User: The binder covers a patch of strands and loops on lipoate–protein ligase from Treponema sp. J25. What does that surface offer?

Target sequence: MFMIFSFVGKKENTKLIRGTVELTLDGCIKHIQIRGDFFIYPEDALEYIEKSLEGSSLSDVARRFSWALEECGAEALGINGEALQIILQEAFHSQDKPAKEGR

Starting minibinder: DRERREIIRRFFSDLFRELQRVDGEQAREIVPRKEREMLERLGRLDPEDRREVRRVFRRIADFFADR

Modelled complex:
């Protein structure tokens, strides 16, 4: 059983960041698609970053995003790992937790 | 060849770090100046590398020209 949800947000010094994420039952990223008005150079680095985030918990996203940028020699404007992590965590916590489980 | 690409990468890395801390008004001064500086410093780029450098700078300018 996997959880899939959309995220959208904008933080200080970022552009709009949006996408979809699929989490395993353990809360780790199985798949993520990151879109938005930011600029990542070189342009193919975004796919590398998305792949590098697979297996991460949402609390590890900030560090893994930054590491992935350095690993592939990429640079980013309008997006950073800390902002992405916060946006993902906010979207996750805004999911209506199953009321049956919450009771 | 590989040396030039590494110099280009390092230059953009430094530029992106500087641009993280500025707004669009500051970027309008910084970006054109850095483009001239880079092209003058690297003067003998082959046409493909020069075109790529200009393309990246255009993308940066567009980023800061957000309406």
């Amino acid at each position: 059983m996997f959880m899939i949800f959309s995220f959208v947000g904008k933080k200080e010094n970022t552009k709009l960041i949006r996408g979809t994420v699929e989490l395993t039952l353990d809360g780790c990223i199985k798949h993520i698609q990151i879109r938005g008005d930011f600029f990542i150079y070189p342009e193919d680095a975004l796919e590398y970053i998305e792949k590098s985030l697979e297996g991460s918990s949402l609390s590890d996203v900030a560090r893994r995003f930054s590491w992935a940028l350095e690993e592939c020699g990429a640079e980013a404007l309008g997006i950073n790992g800390e902002a992405l992590q916060i946006i993902l965590q906010e979207a996750f916590h805004s999911q209506d937790k199953p009321a049956k489980e919450g009771r | 060849d590989r040396e030039r690409r590494e110099i280009i990468r390092r230059f953009f890395s430094d530029l992106f770090r500087e641009l993280q801390r500025v707004d669009g008004e500051q970027a309008r001064e910084i970006v054109p100046r850095k483009e001239r500086e880079m092209l003058e410093r690297l003067g003998r780029l082959d046409p493909e590398d020069r075109r790529e450098v200009r393309r990246v700078f255009r993308r940066i300018a567009d980023f800061f020209a957000d309406r």

Expert: The target's strands present Phe39, Tyr41 and Leu77, with acidic Glu43 and Glu75 and a loop lysine, Lys15, around them. The binder lays its first and third helices across this patch. Every structure here, and every gain, loss or tie, is computed rather than measured.

User: Can the binder swaps p.Phe12Val/p.Ser13Ala/p.Arg59Glu be regarded as beneficial for engaging the target?

Expert: No, they are predicted to be detrimental. In the baseline, the best design so far, Phe12 grazes the target's Tyr41, Ser13 hydrogen-bonds to its Glu75, and Arg59 rests on its Phe39 while forming a salt bridge with Glu43. The candidate has no reliable pose. Glu59 might repel Glu43, but no swap can be blamed individually.

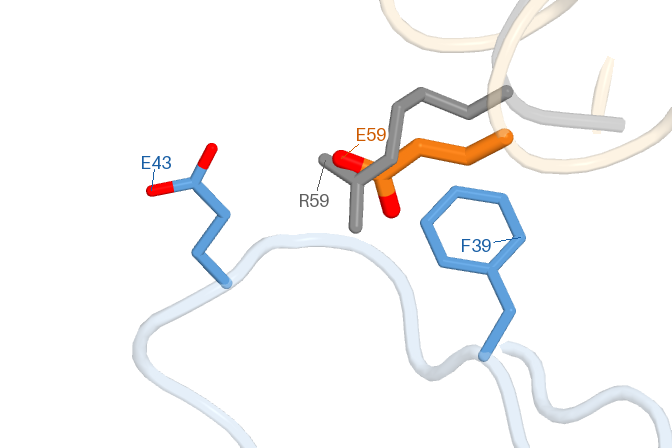
The p.Arg59Glu swap beside the target's Phe39 and Glu43, with the old side chain gray, the new one orange and target residues blue. In every panel, a dashed line is a polar contact in that particular model; some don't hold up in repeat predictions, and the text doesn't count them.

User: Assess whether p.Arg41Gln damages binding.

Expert: It doesn't; predicted binding is stable. The binder's position 41, on the second helix, makes no lasting target contact with either residue. Elsewhere, Ser13 settles against the target's Glu75 to no evident benefit, and the baseline stays.

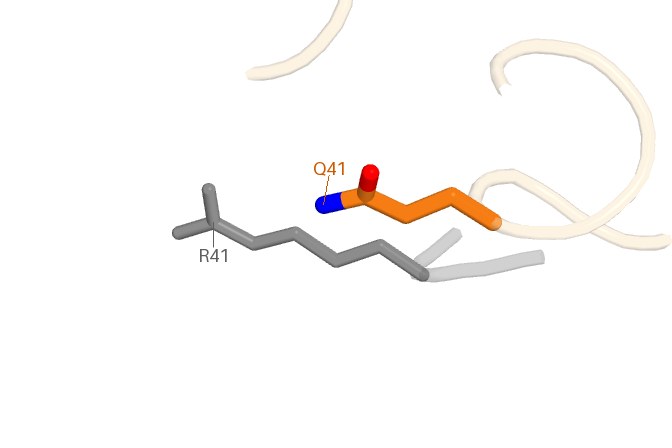
The p.Arg41Gln swap, with no target residue near enough to draw.

User: For p.Leu19Glu/p.Arg59Gln/p.Asp66Gly, which way does binding move, if at all?

Expert: Sharply downward in the prediction, with no dependable pose. In the baseline, Leu19 leans on the target's Leu77, Arg59 meets its Phe39 and Glu43, and Asp66 brushes its Lys15. Placing a charge against greasy Leu77 is a plausible cost, though this candidate cannot separate the swaps.

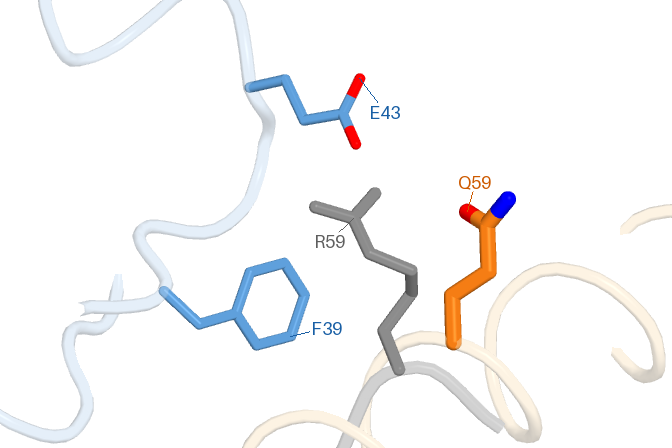
The p.Arg59Gln swap, overlaid on the earlier pose, near the target's Phe39 and Glu43.

User: Is p.Phe63Glu an improvement or a regression over the baseline?

Expert: A large predicted regression. Phe63, on the third helix, nestles among the target's Lys15, Phe38, Leu77 and Gly78, with a backbone hydrogen bond to Lys15. With glutamate, no convincing pose emerges, probably because a carboxylate cannot replace a ring in this largely nonpolar nook.

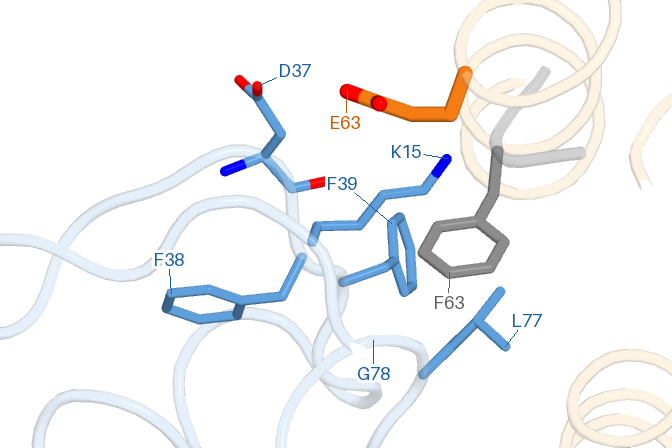
The p.Phe63Glu swap among the target's Lys15, Phe38, Leu77 and Gly78.

User: Is p.Asp66Glu likely to make the binder stickier?

Expert: Yes, it is predicted to be stickier, and becomes the baseline. Both acids, in the binder's tail loop, only skim the target's Lys15. A longer side chain might approach that positive charge more easily, but the contacts themselves don't explain the gain.

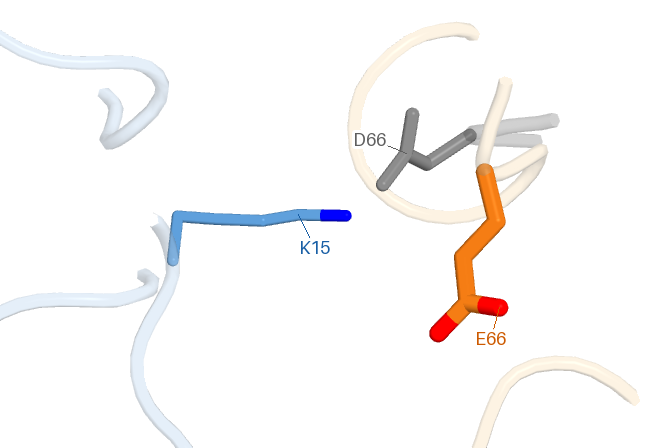
The p.Asp66Glu swap near the target's Lys15.

User: Can p.Phe16Val be regarded as beneficial?

Expert: Yes, it is computed to be beneficial and is carried forward. Phe16, on the first helix, lies against the target's Phe39, Tyr41, Glu75 and Leu77; valine keeps all but Tyr41. The binder's Gln20 gains a hydrogen bond to Glu75 and contact with Leu77, and its Phe63 reaches Phe39. Meanwhile Ser13 loses its bond to Glu75, and Val56 leaves Phe39. The smaller side chain may let the helices seat more comfortably.

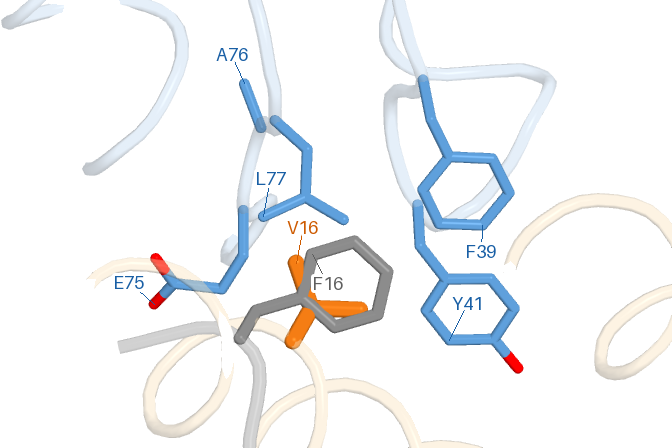
The p.Phe16Val swap facing the target's Phe39, Tyr41, Glu75 and Leu77.

User: Assess whether p.Arg59Tyr damages binding.

Expert: It does; predicted binding suffers badly. Arg59 lies along the target's Phe39 and pairs with its Glu43, whereas the tyrosine candidate finds no trustworthy pose. The lost charge could matter, or a stiff ring may not fit where a flexible chain does.

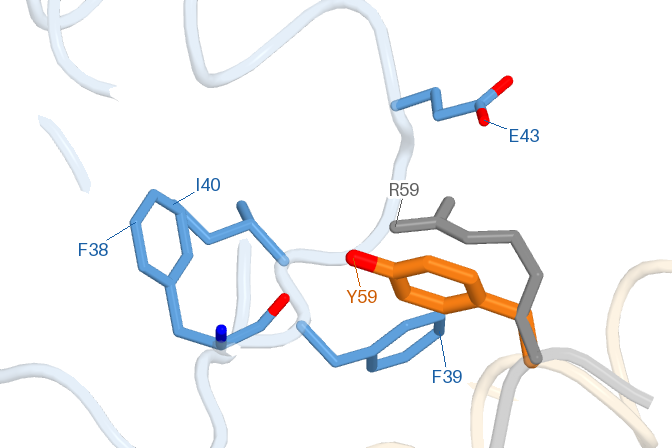
The p.Arg59Tyr swap, overlaid on the earlier pose, near the target's Phe39 and Glu43.

User: For p.Arg59Gln alone, what is the direction of any change?

Expert: There is no clear predicted change, so Arg59 stays. Glutamine keeps the contact with the target's Phe39 but gives up the Glu43 salt bridge, and the binder's Val16 slips off Phe39. The bridge therefore looks dispensable, which suggests that tyrosine's problem is shape.

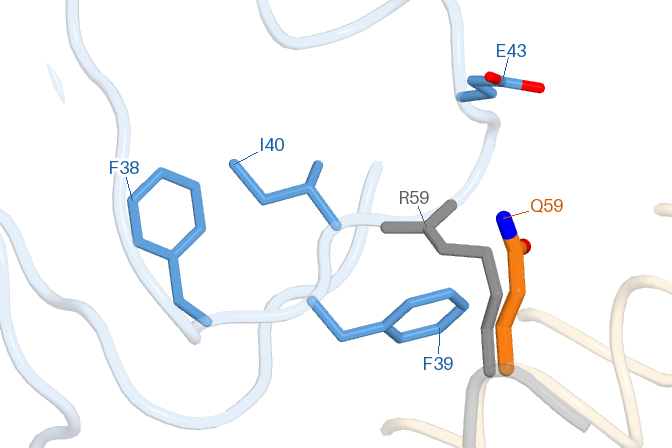
The p.Arg59Gln swap beside the target's Phe39 and Glu43.

User: Is p.Phe12Leu/p.Gln20Ala/p.Arg59Gln an improvement or a regression?

Expert: A predicted regression. Leu12 still meets the target's Tyr41, and Gln59 its Phe39, though Phe63 loses Phe39. Gln20 hydrogen-bonds to the target's Glu75 and Ala76 backbone and rests on Leu77, while alanine merely brushes Ala76 and Leu77. Since p.Arg59Gln alone is neutral, those missing bonds are a reasonable suspect, but Leu12 may contribute.

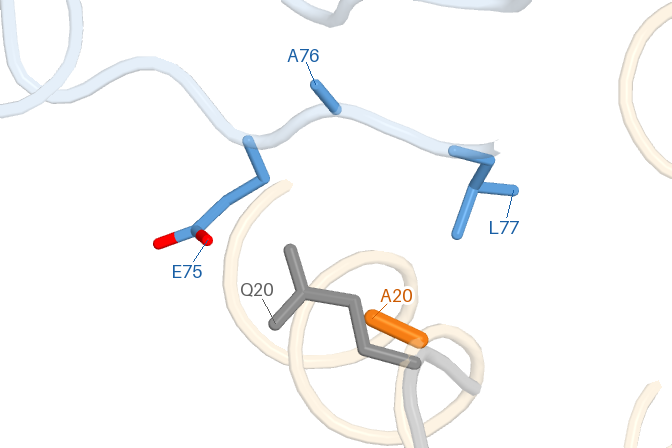
The p.Gln20Ala swap beside the target's Glu75, Ala76 and Leu77.

User: Is p.Phe12Pro likely to make the binder stickier?

Expert: No, it is expected to be far less sticky, and no reliable pose remains. Phe12 sits against the target's Tyr41. Proline removes that aromatic contact and, lacking a backbone amide hydrogen, probably distorts the first helix too.

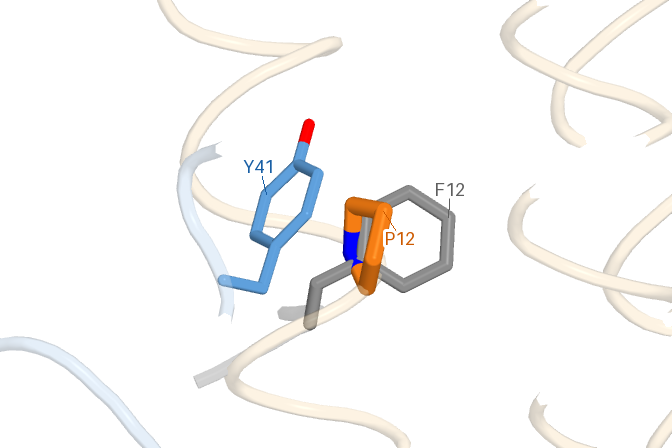
The p.Phe12Pro swap next to the target's Tyr41.

User: Can p.Val16Tyr be regarded as beneficial?

Expert: No, it is predicted to be severely detrimental. Val16 fits against the target's Phe39, Glu75 and Leu77, but tyrosine yields no credible pose. Phenylalanine is accommodated here earlier, so beyond bulk, the hydroxyl may be hard to bury.

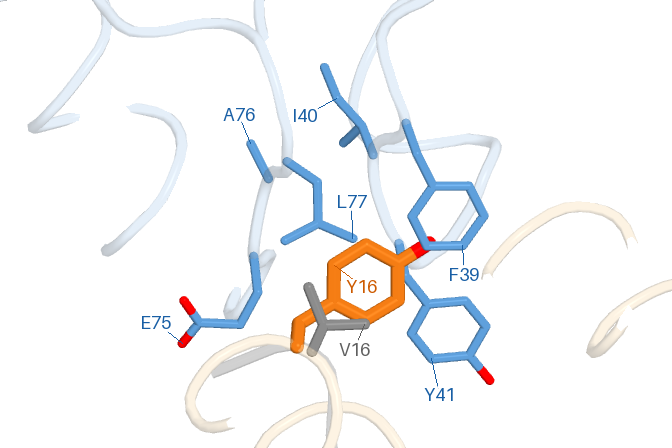
The p.Val16Tyr swap, overlaid on the earlier pose, facing the target's Phe39, Glu75 and Leu77.

User: Assess whether p.Phe63Gln damages binding.

Expert: It does; modelled binding suffers greatly, with no settled pose. Phe63 now touches the target's Phe39 as well as Lys15, Phe38, Leu77 and Gly78. Neutral glutamine fails as glutamate does, pointing to the missing ring more than to charge.

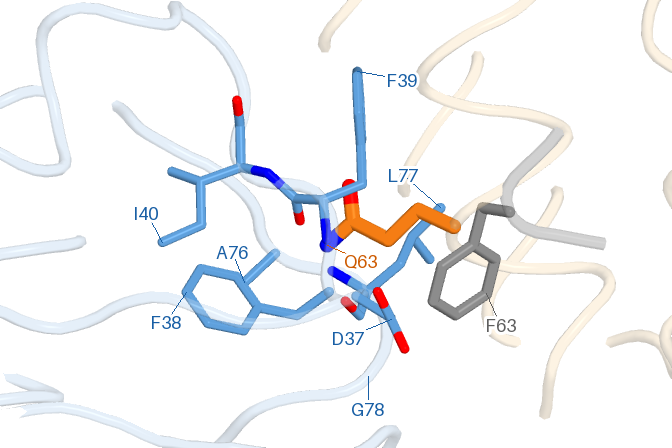
The p.Phe63Gln swap, overlaid on the earlier pose, among the target's Phe38, Phe39, Leu77 and Gly78.

User: For p.Arg67Gln, which way does binding move?

Expert: Neither way appreciably, by the prediction. The terminal Arg67 has no persistent target contact, and glutamine only grazes the target's Lys15, apparently too lightly to matter. The baseline is unchanged.

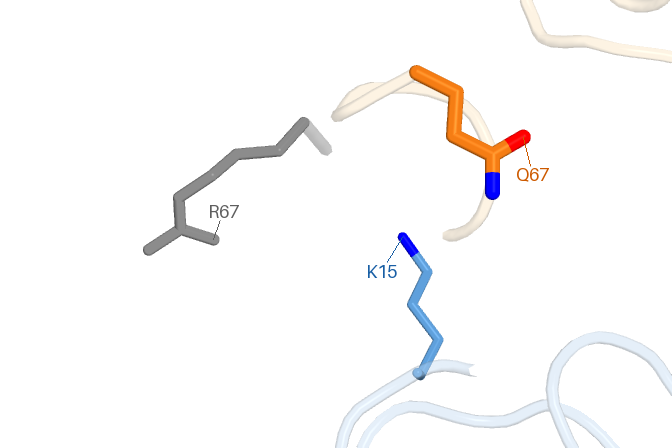
The p.Arg67Gln swap near the target's Lys15, with the old binder overlaid on the new pose.

User: Is p.Glu66Tyr an improvement or a regression?

Expert: Neither; it is computed to perform on par, and Glu66 stays. That glutamate lies near the like charge of the target's Asp37. Tyrosine removes the possible repulsion but makes no stable contact of its own.

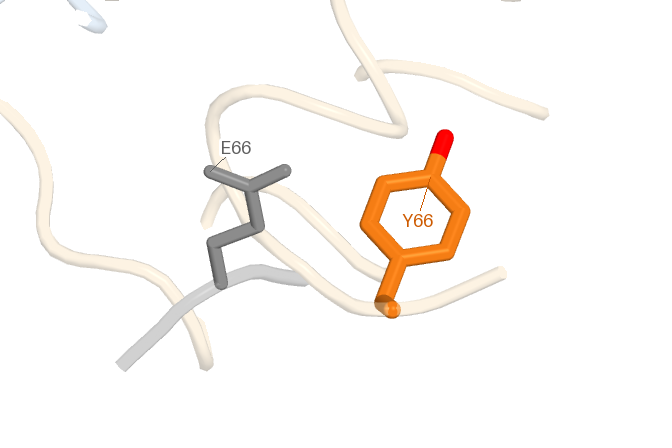
The p.Glu66Tyr swap, with the old binder overlaid on the new pose and no target residue near enough to draw.

User: Is p.Phe64Lys likely to make the binder stickier?

Expert: No, it is predicted to be much less sticky. Phe64, on the third helix, covers the target's Leu77, and lysine loses that contact. A charged side chain is a poor partner for leucine, and may also loosen the binder's own packing.

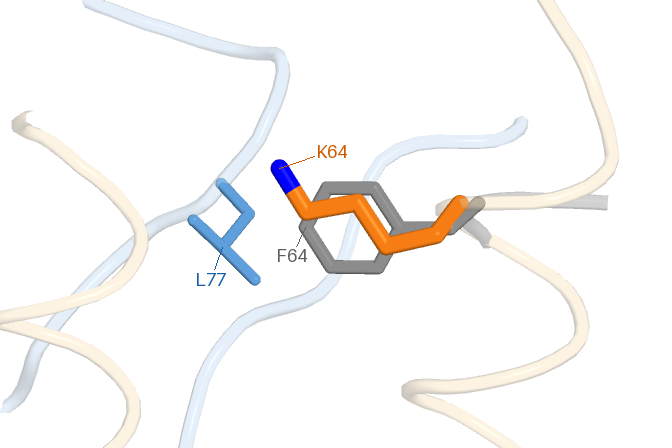
The p.Phe64Lys swap near the target's Leu77.

User: Can p.Val56Thr/p.Phe63Tyr/p.Arg67Gln be regarded as beneficial?

Expert: Yes, the set is predicted to be beneficial and becomes the baseline. Thr56 meets the target's Tyr41 as valine does. Tyr63 keeps the ring's contacts and adds a hydrogen bond to the backbone of the target's Gly78, while Gln67 gains a backbone hydrogen bond with its Lys10. Arg59 loses its bridge to Glu43. Tyr63 is an appealing explanation, as p.Arg67Gln alone is neutral, but neither it nor Thr56 is tested separately.

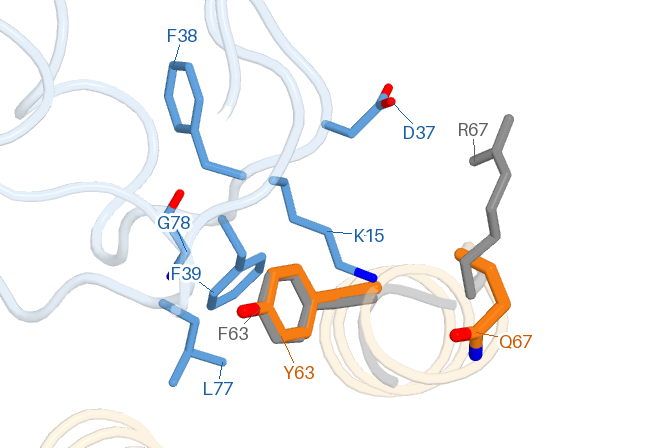
The p.Phe63Tyr/p.Arg67Gln swaps, with the target's Lys15, Phe38, Phe39, Leu77 and Gly78.

User: Assess whether p.Arg9His damages binding.

Expert: It doesn't; predicted binding holds steady. Both residues, on the first helix, rest against the target's Tyr41. Histidine also reaches its Pro42 without apparent advantage, so Arg9 stays.

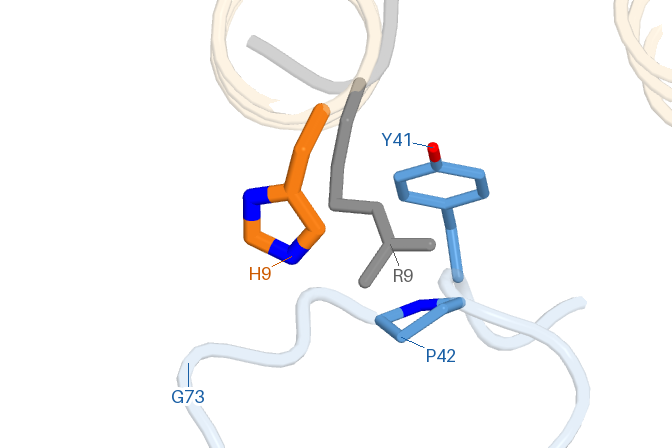
The p.Arg9His swap beside the target's Tyr41 and Pro42.

User: For p.Val53Ser, what is the direction of any change?

Expert: Steeply downward in the model, with no dependable pose. Val53 has no regular contact with the target, so the interface doesn't explain this. It may help hold the binder's helices together, which small, polar serine would do poorly.

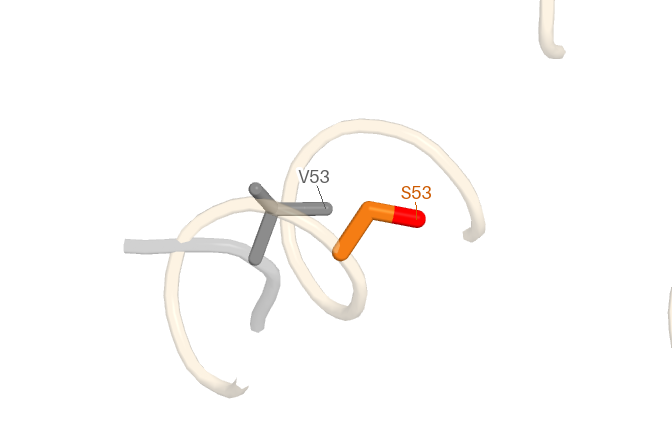
The p.Val53Ser swap, with no target residue near enough to draw.

User: Which design is best overall?

Expert: The one carrying p.Phe16Val/p.Val56Thr/p.Phe63Tyr/p.Asp66Glu/p.Arg67Gln. It is predicted to bind far better than the start, with a confidently modelled interface.

Final sequence: DRERREIIRRFFSDLVRELQRVDGEQAREIVPRKEREMLERLGRLDPEDRREVRRTFRRIADYFAEQ

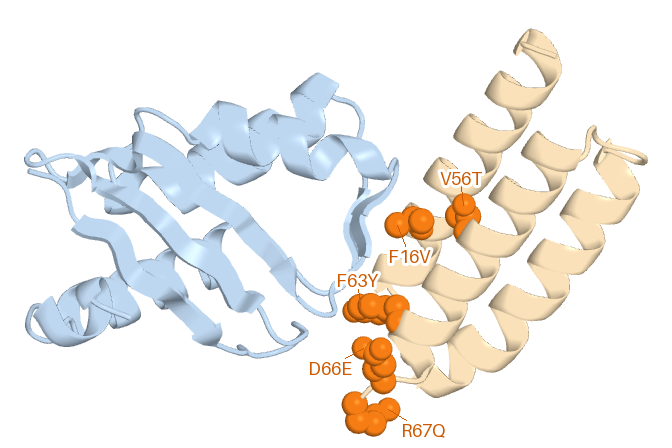
The final complex, with the target pale blue, the binder pale orange and side chains that differ from the start as orange spheres.

User: What does this target want from a binder?

Expert: The predictions favor nonpolar cover for the target's Phe39, Tyr41 and Leu77, edged with hydrogen bonds. On the binder, that means an aromatic ring at 63, with tyrosine able to bond to the target's Gly78, compact valine at 16, and phenylalanine at 64 and 12. Gln20 supplies bonds to the target's Glu75 and Ala76. In the final model, the binder's Arg17 and Arg55 also pair with the target's Glu75 and Glu43, though neither is tested by a swap.

Position 59 suits a flexible arginine or glutamine lying on the target's Phe39, while 9, 41, 66 and 67 allow some latitude. The predictions argue against glutamate or glutamine at 63, lysine at 64, tyrosine at 16 or 59, proline at 12, and serine at 53, even though that position lies off the interface.